# Reading a minibinder interface on a nuclear transport factor 2 family protein

The target is a nuclear transport factor 2 family protein from Loigolactobacillus, and the sequence used here may be just one domain of it. The binding site spreads across several beta strands and their neighboring loops, mixing nonpolar, polar and charged side chains.

Target sequence: MEAELTLVKTMLNTILTHQELTRLDEFFHPAFIAVLNGENINRTRYIERLTDLKTSNADITDLKIRDLFWSEKGAVTAHYIALITPENGRIDQVDVLALWQFKAGKLIFVNEVAWPLSPVAADFAADRTFIHQYII

The binder is a helical minibinder of 94 residues.

Starting design: GGIELDMKSPGLFDQIFKILLDFKNGKIKLTPDDLVKIEIAKEKASDFLDKFLRRNSVEDILKYINLMQVEVKALGKVPDEERKKLMKELWDKA

The two are predicted to dock like this:
């Protein structure tokens, strides 16, 4: 319960906010699978998307966690707002709802939906992050 | 122009998302008053969602996630009265 909550919170900070991608193996099980806005993504593709986000001109500059709680069946529900600052300096807000599952002390599965909470400028047209591909 | 938002609807996020998408696609313009309405709606929608999540099973949370995923992918392409009905049923349980 508390270990799972801490793992998710620490992962969100380490991997999404600070983009310390050399530390991915601390958090993600080798068999990790994601469903991102209805798309099934294996671990390799998920890492590619995180890498693309890091090399893009759009950064997640902050995460405002609204709620993070343990549920029955050993899942953690996370509801947070990601603040994204693209190259042009505008701040976008993306609302994220994710349900995480665990195996052997690591993240094995996530089902996540993300949607925009701010106007998205037309110059945000590129699929530079996994979040933006659903805005367009 | 005055955007319209039903602040008590379980579909408030859907309304916000559609308005933002329409703005991005050039279909509407947003006034400063519209932006204030959107900020208020965001907070109300987030508060409703926070309460829903804590009050519902993993199964119902997964249903909500799946319905939102379909809505995000299909917005503006297909009318979906069935999805609206299912979303309303989930919110009415909260």
């Amino acid at each position: 319960m508390e270990a799972e909550l801490t793992l998710v919170k620490t992962m969100l900070n380490t991997i999404l906010t600070h983009q310390e991608l050399t530390r991915l193996d601390e958090f993600f099980h080798p068999a990790f699978i994601a469903v991102l806005n209805g798309e099934n993504i294996n671990r390799t593709r998920y890492i590619e998307r995180l890498t693309d986000l890091k090399t893009s001109n759009a950064d997640i500059t902050d995460l405002k966690i609204r709620d993070l709680f343990w549920s029955e069946k050993g899942a953690v529900t996370a509801h947070y707002i990601a603040l994204i600052t693209p190259e042009n300096g505008r701040i976008d807000q993306v609302d994220v709802l994710a349900l995480w599952q665990f195996k052997a002390g690591k993240l094995i599965f996530v089902n996540e939906v993300a949607w925009p909470l701010s106007p998205v400028a037309a110059d945000f047209a590129a699929d530079r992050t996994f979040i933006h591909q659903y805005i367009i | 122009g005055g955007i319209e938002l039903d602040m008590k609807s379980p579909g408030l996020f859907d309304q916000i998302f559609k308005i933002l998408l329409d703005f991005k696609n050039g279909k509407i313009k947003l006034t400063p008053d519209d932006l204030v309405k959107i900020e208020i709606a965001k907070e109300k929608a987030s508060d409703f969602l926070d309460k829903f999540l804590r009050r519902n099973s993993v199964e119902d949370i997964l249903k909500y996630i799946n319905l939102m995923q379909v809505e995000v992918k299909a917005l503006g392409k297909v009318p979906d009265e069935e999805r609206k009905k299912l979303m309303k049923e989930l919110w009415d349980k909260a």

All structures here are models, and every effect on binding is a computed estimate that has not been tested by experiment. Each variant makes one or two replacements in the binder and is compared with the current lead, the best design so far. The starting design is the first lead.

## Leu53Asn

How does Leu53Asn rate as a change to predicted binding?

Result: Harmful, most likely. Leu53, on the binder's helix 2, rests against target Phe69, Thr77, His79 and Leu97. Asparagine keeps only Phe69, and the binder shifts position. A polar amide probably makes a poor substitute for leucine on this largely nonpolar patch. The lead is unchanged.

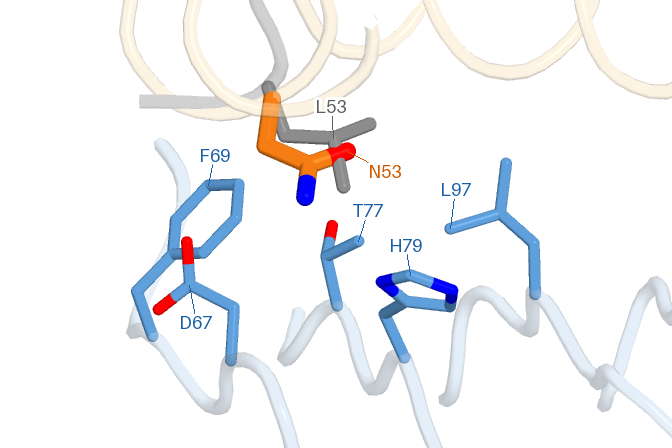
Leu53Asn near target Asp67, Phe69, Thr77, His79 and Leu97, with the old side chain gray, the new one orange and target residues blue. Dashes in these pictures mark polar contacts in a single prediction; the discussion ignores those that don't recur across predictions.

## Gln15Glu

Which direction does predicted binding move with Gln15Glu?

Result: Nowhere; it stays about flat. Neither side chain at this helix 1 position makes lasting contact with the target, which may be why the added charge is tolerated. Binder Leu20 trades target Leu117, Ser118 and Pro119 for Phe124 without apparent cost. The replacement is not kept.

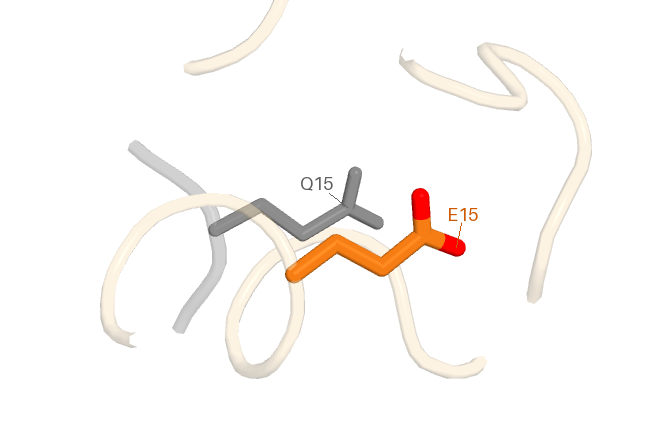
Gln15Glu, with no target residue near enough to be drawn.

## Val58Ile

Would Val58Ile be a step backward in the predictions?

Result: No, more like standing still. Val58, on helix 3, touches target Glu72 and forms a backbone hydrogen bond to it. The slightly larger isoleucine meets target Ser71 and Lys73 instead. This spot seems to accommodate either branched side chain, and the lead retains valine.

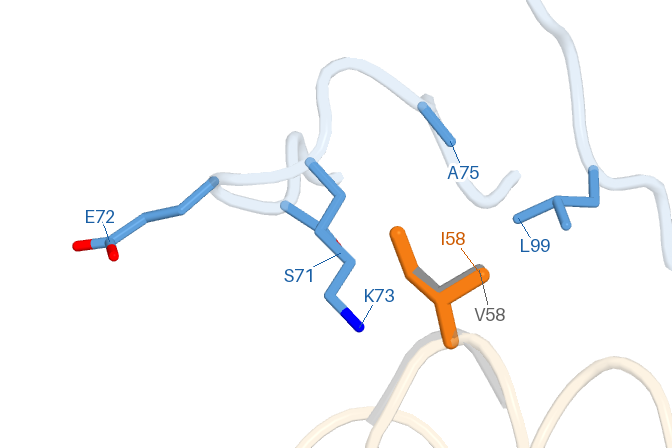
Val58Ile beside target Ser71, Glu72, Lys73, Ala75 and Leu99.

## Leu53Phe

Is Leu53Phe a predicted gain, loss or wash?

Result: A large loss. With phenylalanine in place of the helix 2 leucine, the model cannot place the binder reliably, so there are no new contacts to read. The rigid ring may be too bulky for the space among target Phe69, Thr77, His79 and Leu97. Together with the asparagine variant, this suggests that both shape and nonpolar character matter. Leu53 stays.

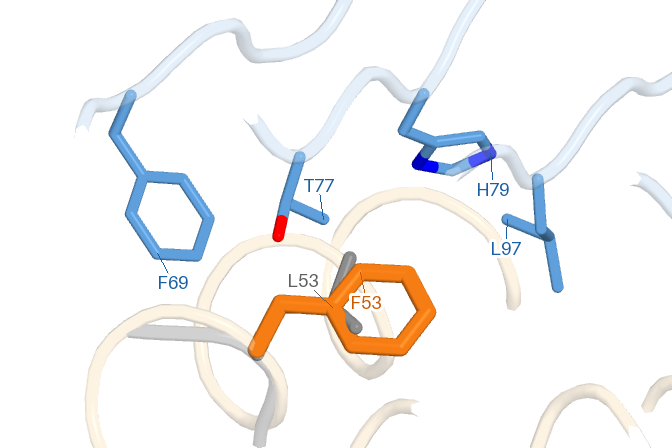
Leu53Phe with target Phe69, Thr77, His79 and Leu97.

## Leu20Met and Ser46Gly

What is the expected affinity change for Leu20Met with Ser46Gly?

Result: None to speak of. On helix 1, Leu20 lies along target Leu117, Ser118 and Pro119, whereas methionine reaches Pro116 and Leu117. On helix 2, Ser46 leans against target Arg66, while glycine only grazes Arg66 and His79. Both positions may be forgiving, though opposite effects could be canceling. Neither replacement is adopted.

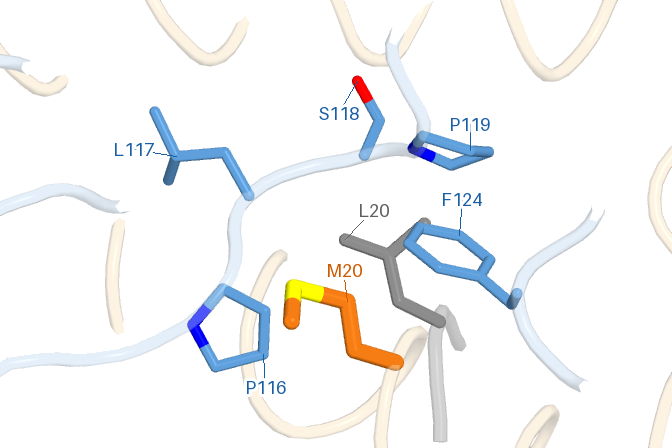
Leu20Met alongside target Pro116, Leu117, Ser118, Pro119 and Phe124.

## Gln69Glu

How should Gln69Glu be rated for its predicted effect on binding?

Result: Very harmful, most likely. Gln69, on helix 3, contacts target Asn37, Gly38 and Val113, and hydrogen-bonds to Asn111 and the backbone of Glu112. The glutamate variant has no dependable bound arrangement. Glutamate has nearly the same shape as glutamine, but it carries a negative charge and normally cannot donate a hydrogen bond. Either difference could explain the loss. The lead keeps Gln69.

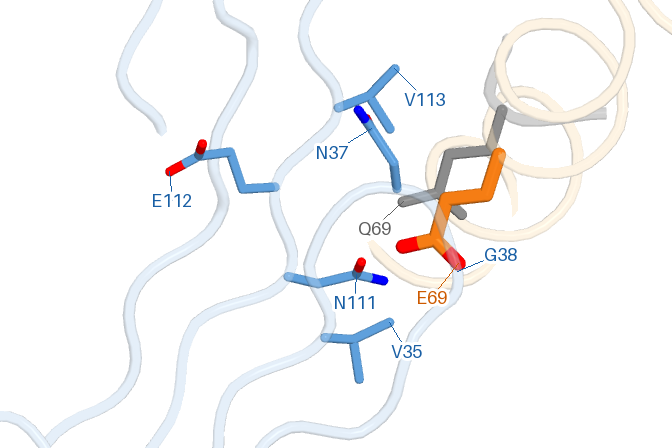
Gln69Glu among target Val35, Asn37, Gly38, Asn111, Glu112 and Val113.

## Leu20Asn

Which way does Leu20Asn move predicted binding?

Result: It stays roughly level. Asparagine at this helix 1 position still meets target Ser118 and Pro119, giving up only Leu117. The same substitution is costly at binder position 53, so the leucine at position 20 appears to contribute less. The lead remains as it is.

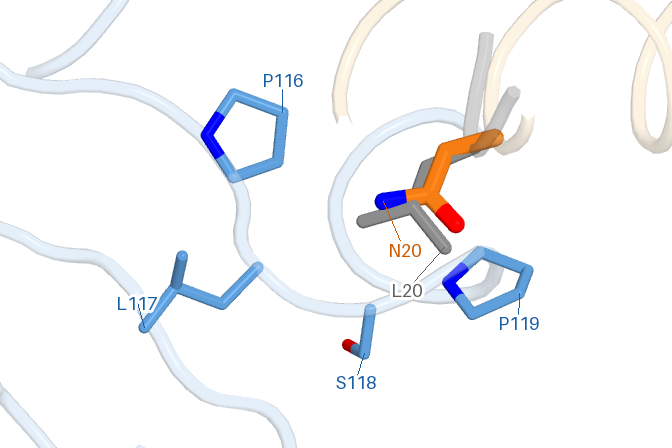
Leu20Asn next to target Pro116, Leu117, Ser118 and Pro119.

## Leu49Glu and Arg54Lys

Would Leu49Glu with Arg54Lys be a predicted step backward?

Result: Yes, modeled binding worsens sharply. In the lead's helix 2, Leu49 sits against target His79, while Arg54 forms a salt bridge with target Asp67 and touches Phe69. The variant cannot be positioned with confidence. Glutamate puts charge where there was a nonpolar contact, and lysine keeps arginine's charge but lacks its flat, hydrogen-bonding tip. Either could be responsible, and both are dropped.

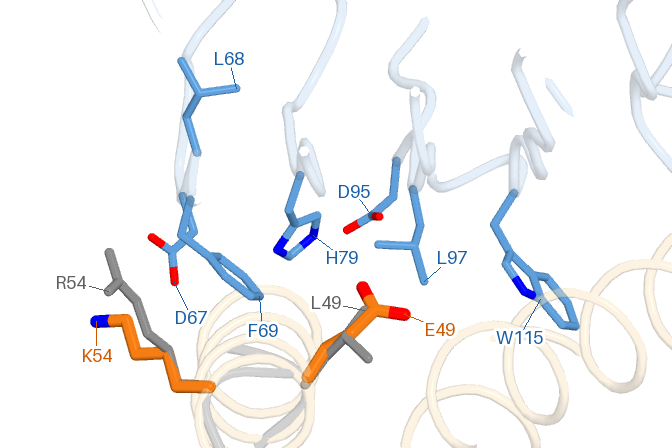
Leu49Glu and Arg54Lys with target Asp67, Leu68, Phe69, His79, Asp95, Leu97 and Trp115.

## Met68Asp

Does Met68Asp come out as a gain, loss or wash in the model?

Result: A large loss. Met68 extends from helix 3 onto target Val113 and Trp115. With aspartate, no trustworthy complex emerges. A short, charged side chain probably cannot cover these nonpolar residues, and burying it would mean stripping away its water. Methionine stays.

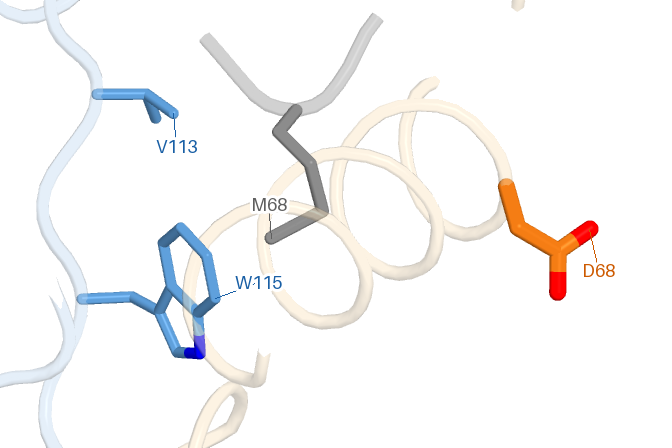
Met68Asp, with the variant laid onto the earlier design's pose, near target Val113 and Trp115.

## Gln69Leu

What affinity change is expected from Gln69Leu?

Result: A decrease. Leucine at this helix 3 position touches only target Asn37. The hydrogen bonds to target Asn111 and Glu112 disappear, and the binder moves. Since an uncharged replacement also falls short, charge alone is unlikely to be the issue here: the site seems to favor glutamine's amide, which both donates and accepts hydrogen bonds. The lead is unchanged.

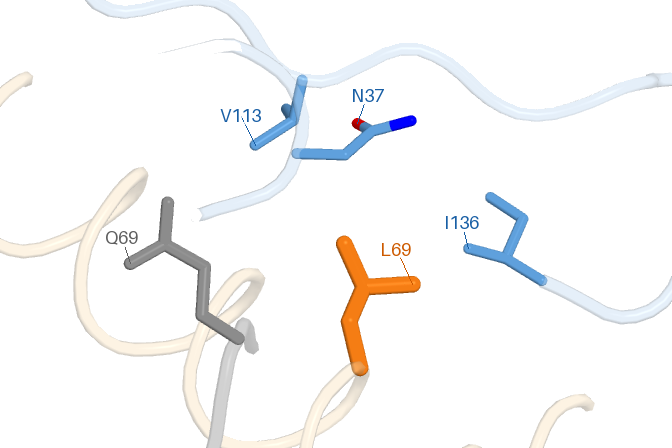
Gln69Leu, with the old binder laid onto the new pose, near target Asn37, Val113 and Ile136.

## Tyr64Val and Lys73Thr

How do Tyr64Val and Lys73Thr together rate for predicted binding?

Result: Harmful, most likely. Both lie on helix 3. Tyr64 rests on target Leu97, which the smaller valine hardly reaches. Lys73 only brushes target Asn37 and Gly38, and threonine brushes Asn37. Binder Lys42 also loses its hydrogen bond to the backbone of target Leu117. Reduced coverage of Leu97 is a plausible cause, but the pair cannot be separated. Neither is kept.

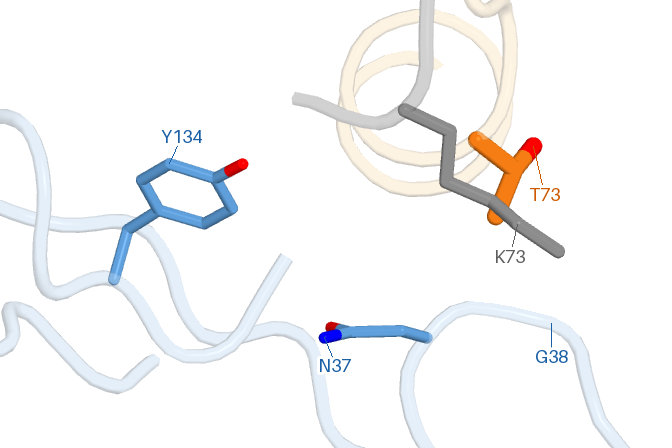
Lys73Thr near target Asn37, Gly38 and Tyr134.

## Glu43Val and Phe48Lys

Which direction does predicted binding take with Glu43Val and Phe48Lys?

Result: Upward. On helix 2, Glu43 gives up its salt bridge with target Arg66, and valine makes only slight contact with target Leu117. Position 48, on the same helix, has no persistent target contact as either phenylalanine or lysine.

The binder settles differently: its Glu39 meets target Pro119, its Lys42 hydrogen-bonds to the backbone of Pro116, and its Ser46 hydrogen-bonds to His79. Binder Leu20 leaves target residues 117 to 119. The gain may come from this repositioning, though neither replacement can be credited alone. Both carry forward into the current lead.

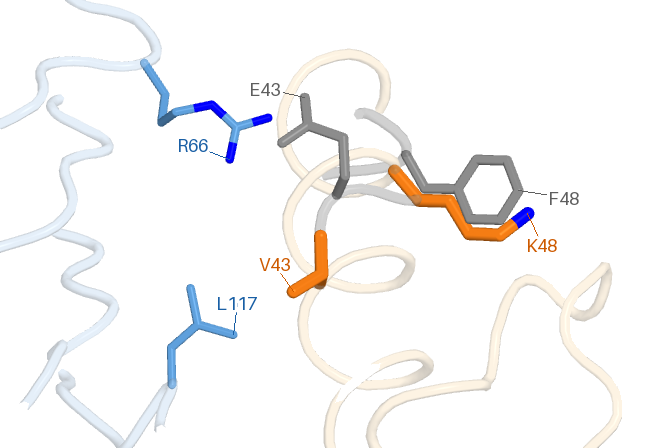
Glu43Val and Phe48Lys with target Arg66 and Leu117.

## Leu75Met and Val78His

Would Leu75Met with Val78His set predicted binding back?

Result: Yes, it worsens. Position 75 is on helix 3 and position 78 in the following loop, and neither holds a steady target contact before or after. Yet the binder shifts and loses the newly acquired contacts of its Glu39, Lys42 and Ser46, while helix 1 gains others. The effect is presumably indirect, and the contacts do not reveal its cause. Both replacements are dropped.

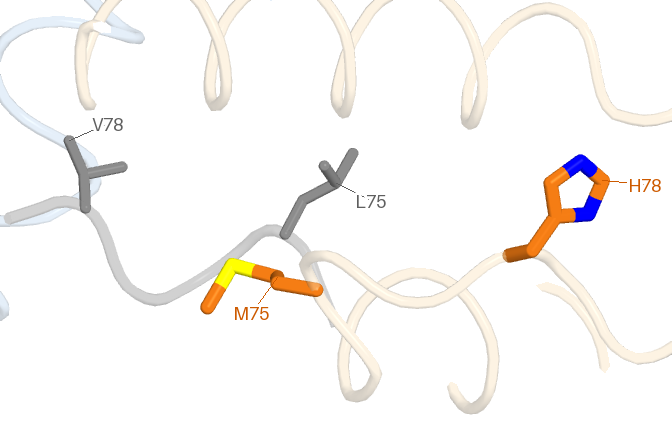
Val78His and Leu75Met, with the old binder laid onto the new pose and no target residue close enough to draw.

## Val78Ile

Is Val78Ile a computed gain, loss or wash?

Result: A large gain. Like valine, isoleucine in this loop makes no lasting target contact, but the binder repositions. Its Lys42 now lies against target Trp115 and its Val43 against Leu117. Binder Phe13 leaves target Trp115, and binder Asp50 comes close to target Asp67, a normally unfavorable pairing of like charges.

These contacts do not account for so large a predicted improvement. The extra carbon might alter packing within the binder, but that is conjecture. Val78Ile joins Glu43Val and Phe48Lys in the current lead.

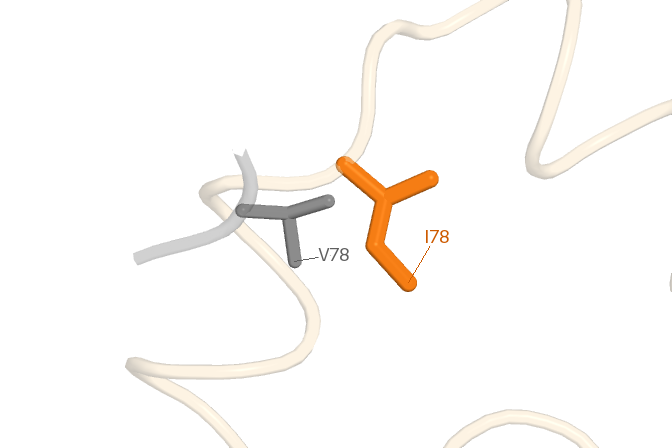
Val78Ile, with the old binder laid onto the new pose and no target residue within drawing range.

## Leu53His and Met68Lys

What is the expected affinity change for Leu53His with Met68Lys?

Result: A large decrease. On helix 2, histidine keeps leucine's contacts with target Phe69 and Leu97 and adds His79. On helix 3, lysine keeps methionine's contacts with target Val113 and Trp115 but loses Leu97. The binder shifts and even forms a salt bridge from its Asp50 to target Arg66.

Touching the same residues evidently need not mean suiting them. A polar ring and a charged amine probably fit this nonpolar surface poorly, in line with earlier variants at both positions, though their shares of the loss are unknown. The lead stands.

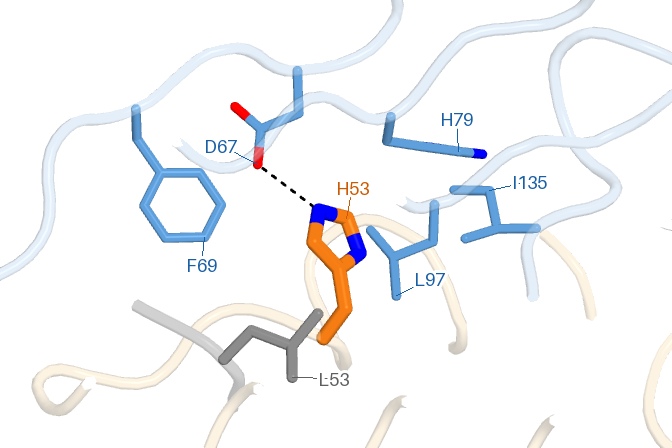
Leu53His with target Asp67, Phe69, His79, Leu97 and Ile135.

## Ile65Asp and Leu75Val

How do Ile65Asp and Leu75Val together rate as changes to predicted binding?

Result: Very harmful, most likely. Ile65, on helix 3, nestles among target Leu97, Ala98, Asn111, Glu112 and Val113, and aspartate retains only Leu97. Farther along the helix, Leu75 skims target Arg128, whereas valine has no steady contact. The salt bridge from binder Asp80 to that arginine also disappears. Placing a charge in the well-packed position 65 is the likelier cause, although it is not tested alone. Neither replacement is kept.

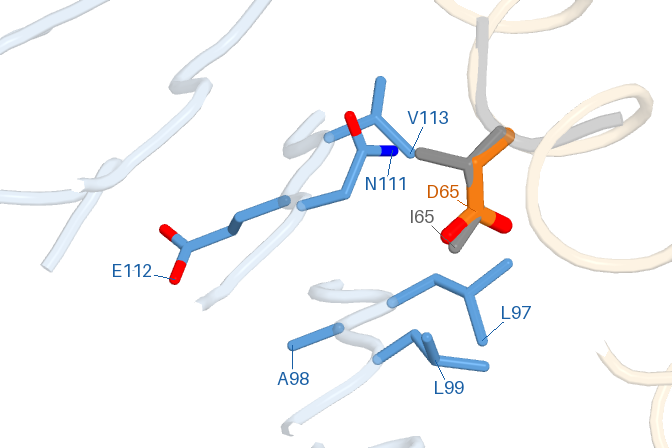
Ile65Asp among target Leu97, Ala98, Leu99, Asn111, Glu112 and Val113.

## The final design

The best design overall carries Glu43Val, Phe48Lys and Val78Ile. It is predicted to bind far better than the starting design, and its interface is modeled with confidence.

Final sequence: GGIELDMKSPGLFDQIFKILLDFKNGKIKLTPDDLVKIEIAKVKASDKLDKFLRRNSVEDILKYINLMQVEVKALGKIPDEERKKLMKELWDKA

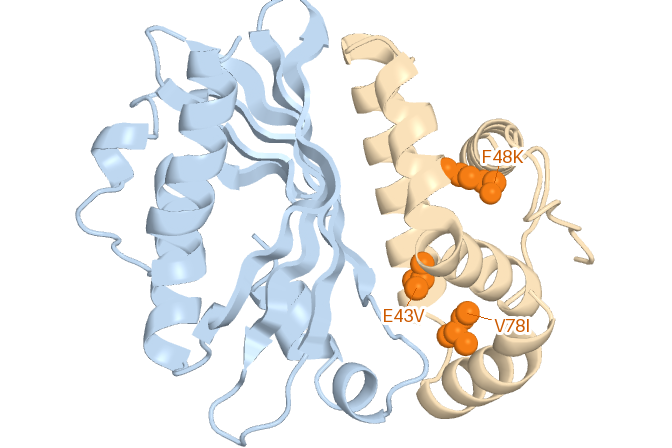
The whole final complex, with the target pale blue, the binder pale orange and side chains that differ from the start shown as orange spheres.

## What this target wants from a binder

The predictions favor nonpolar side chains from helices 2 and 3 laid across the target's strands. Binder Leu53 covers target Phe69 and Leu97, Ile61 and Leu62 meet Leu99, and Ile65 and Met68 share Leu97 and Val113, with Met68 also reaching Trp115. Position 53 does best with leucine, compared with either a polar amide or an aromatic ring. Charges at positions 65 and 68 are best avoided, though the evidence at 65 comes from a paired change.

Beside that core, the models favor glutamine at binder position 69, hydrogen-bonded to target Asn111 and the backbones of Gly38 and Glu112. Neither glutamate nor leucine replaces it well. Binder Arg54, paired with target Asp67, is worth retaining along with Leu49 and Tyr64, although each is changed only as part of a pair.

The edges appear more tolerant. Binder positions 15, 20 and 58 accept the replacements tried, and the starting salt bridge to target Arg66 from position 43 is dispensable. In the final model helix 1 has no steady target contacts, while helix 4 meets target Pro119, Ala122, Ala125 and Arg128. The predictions thus favor preserving the nonpolar core and Gln69, with Val43 and Lys48 taken together and isoleucine at position 78, where a small change matters without steady contact with the target.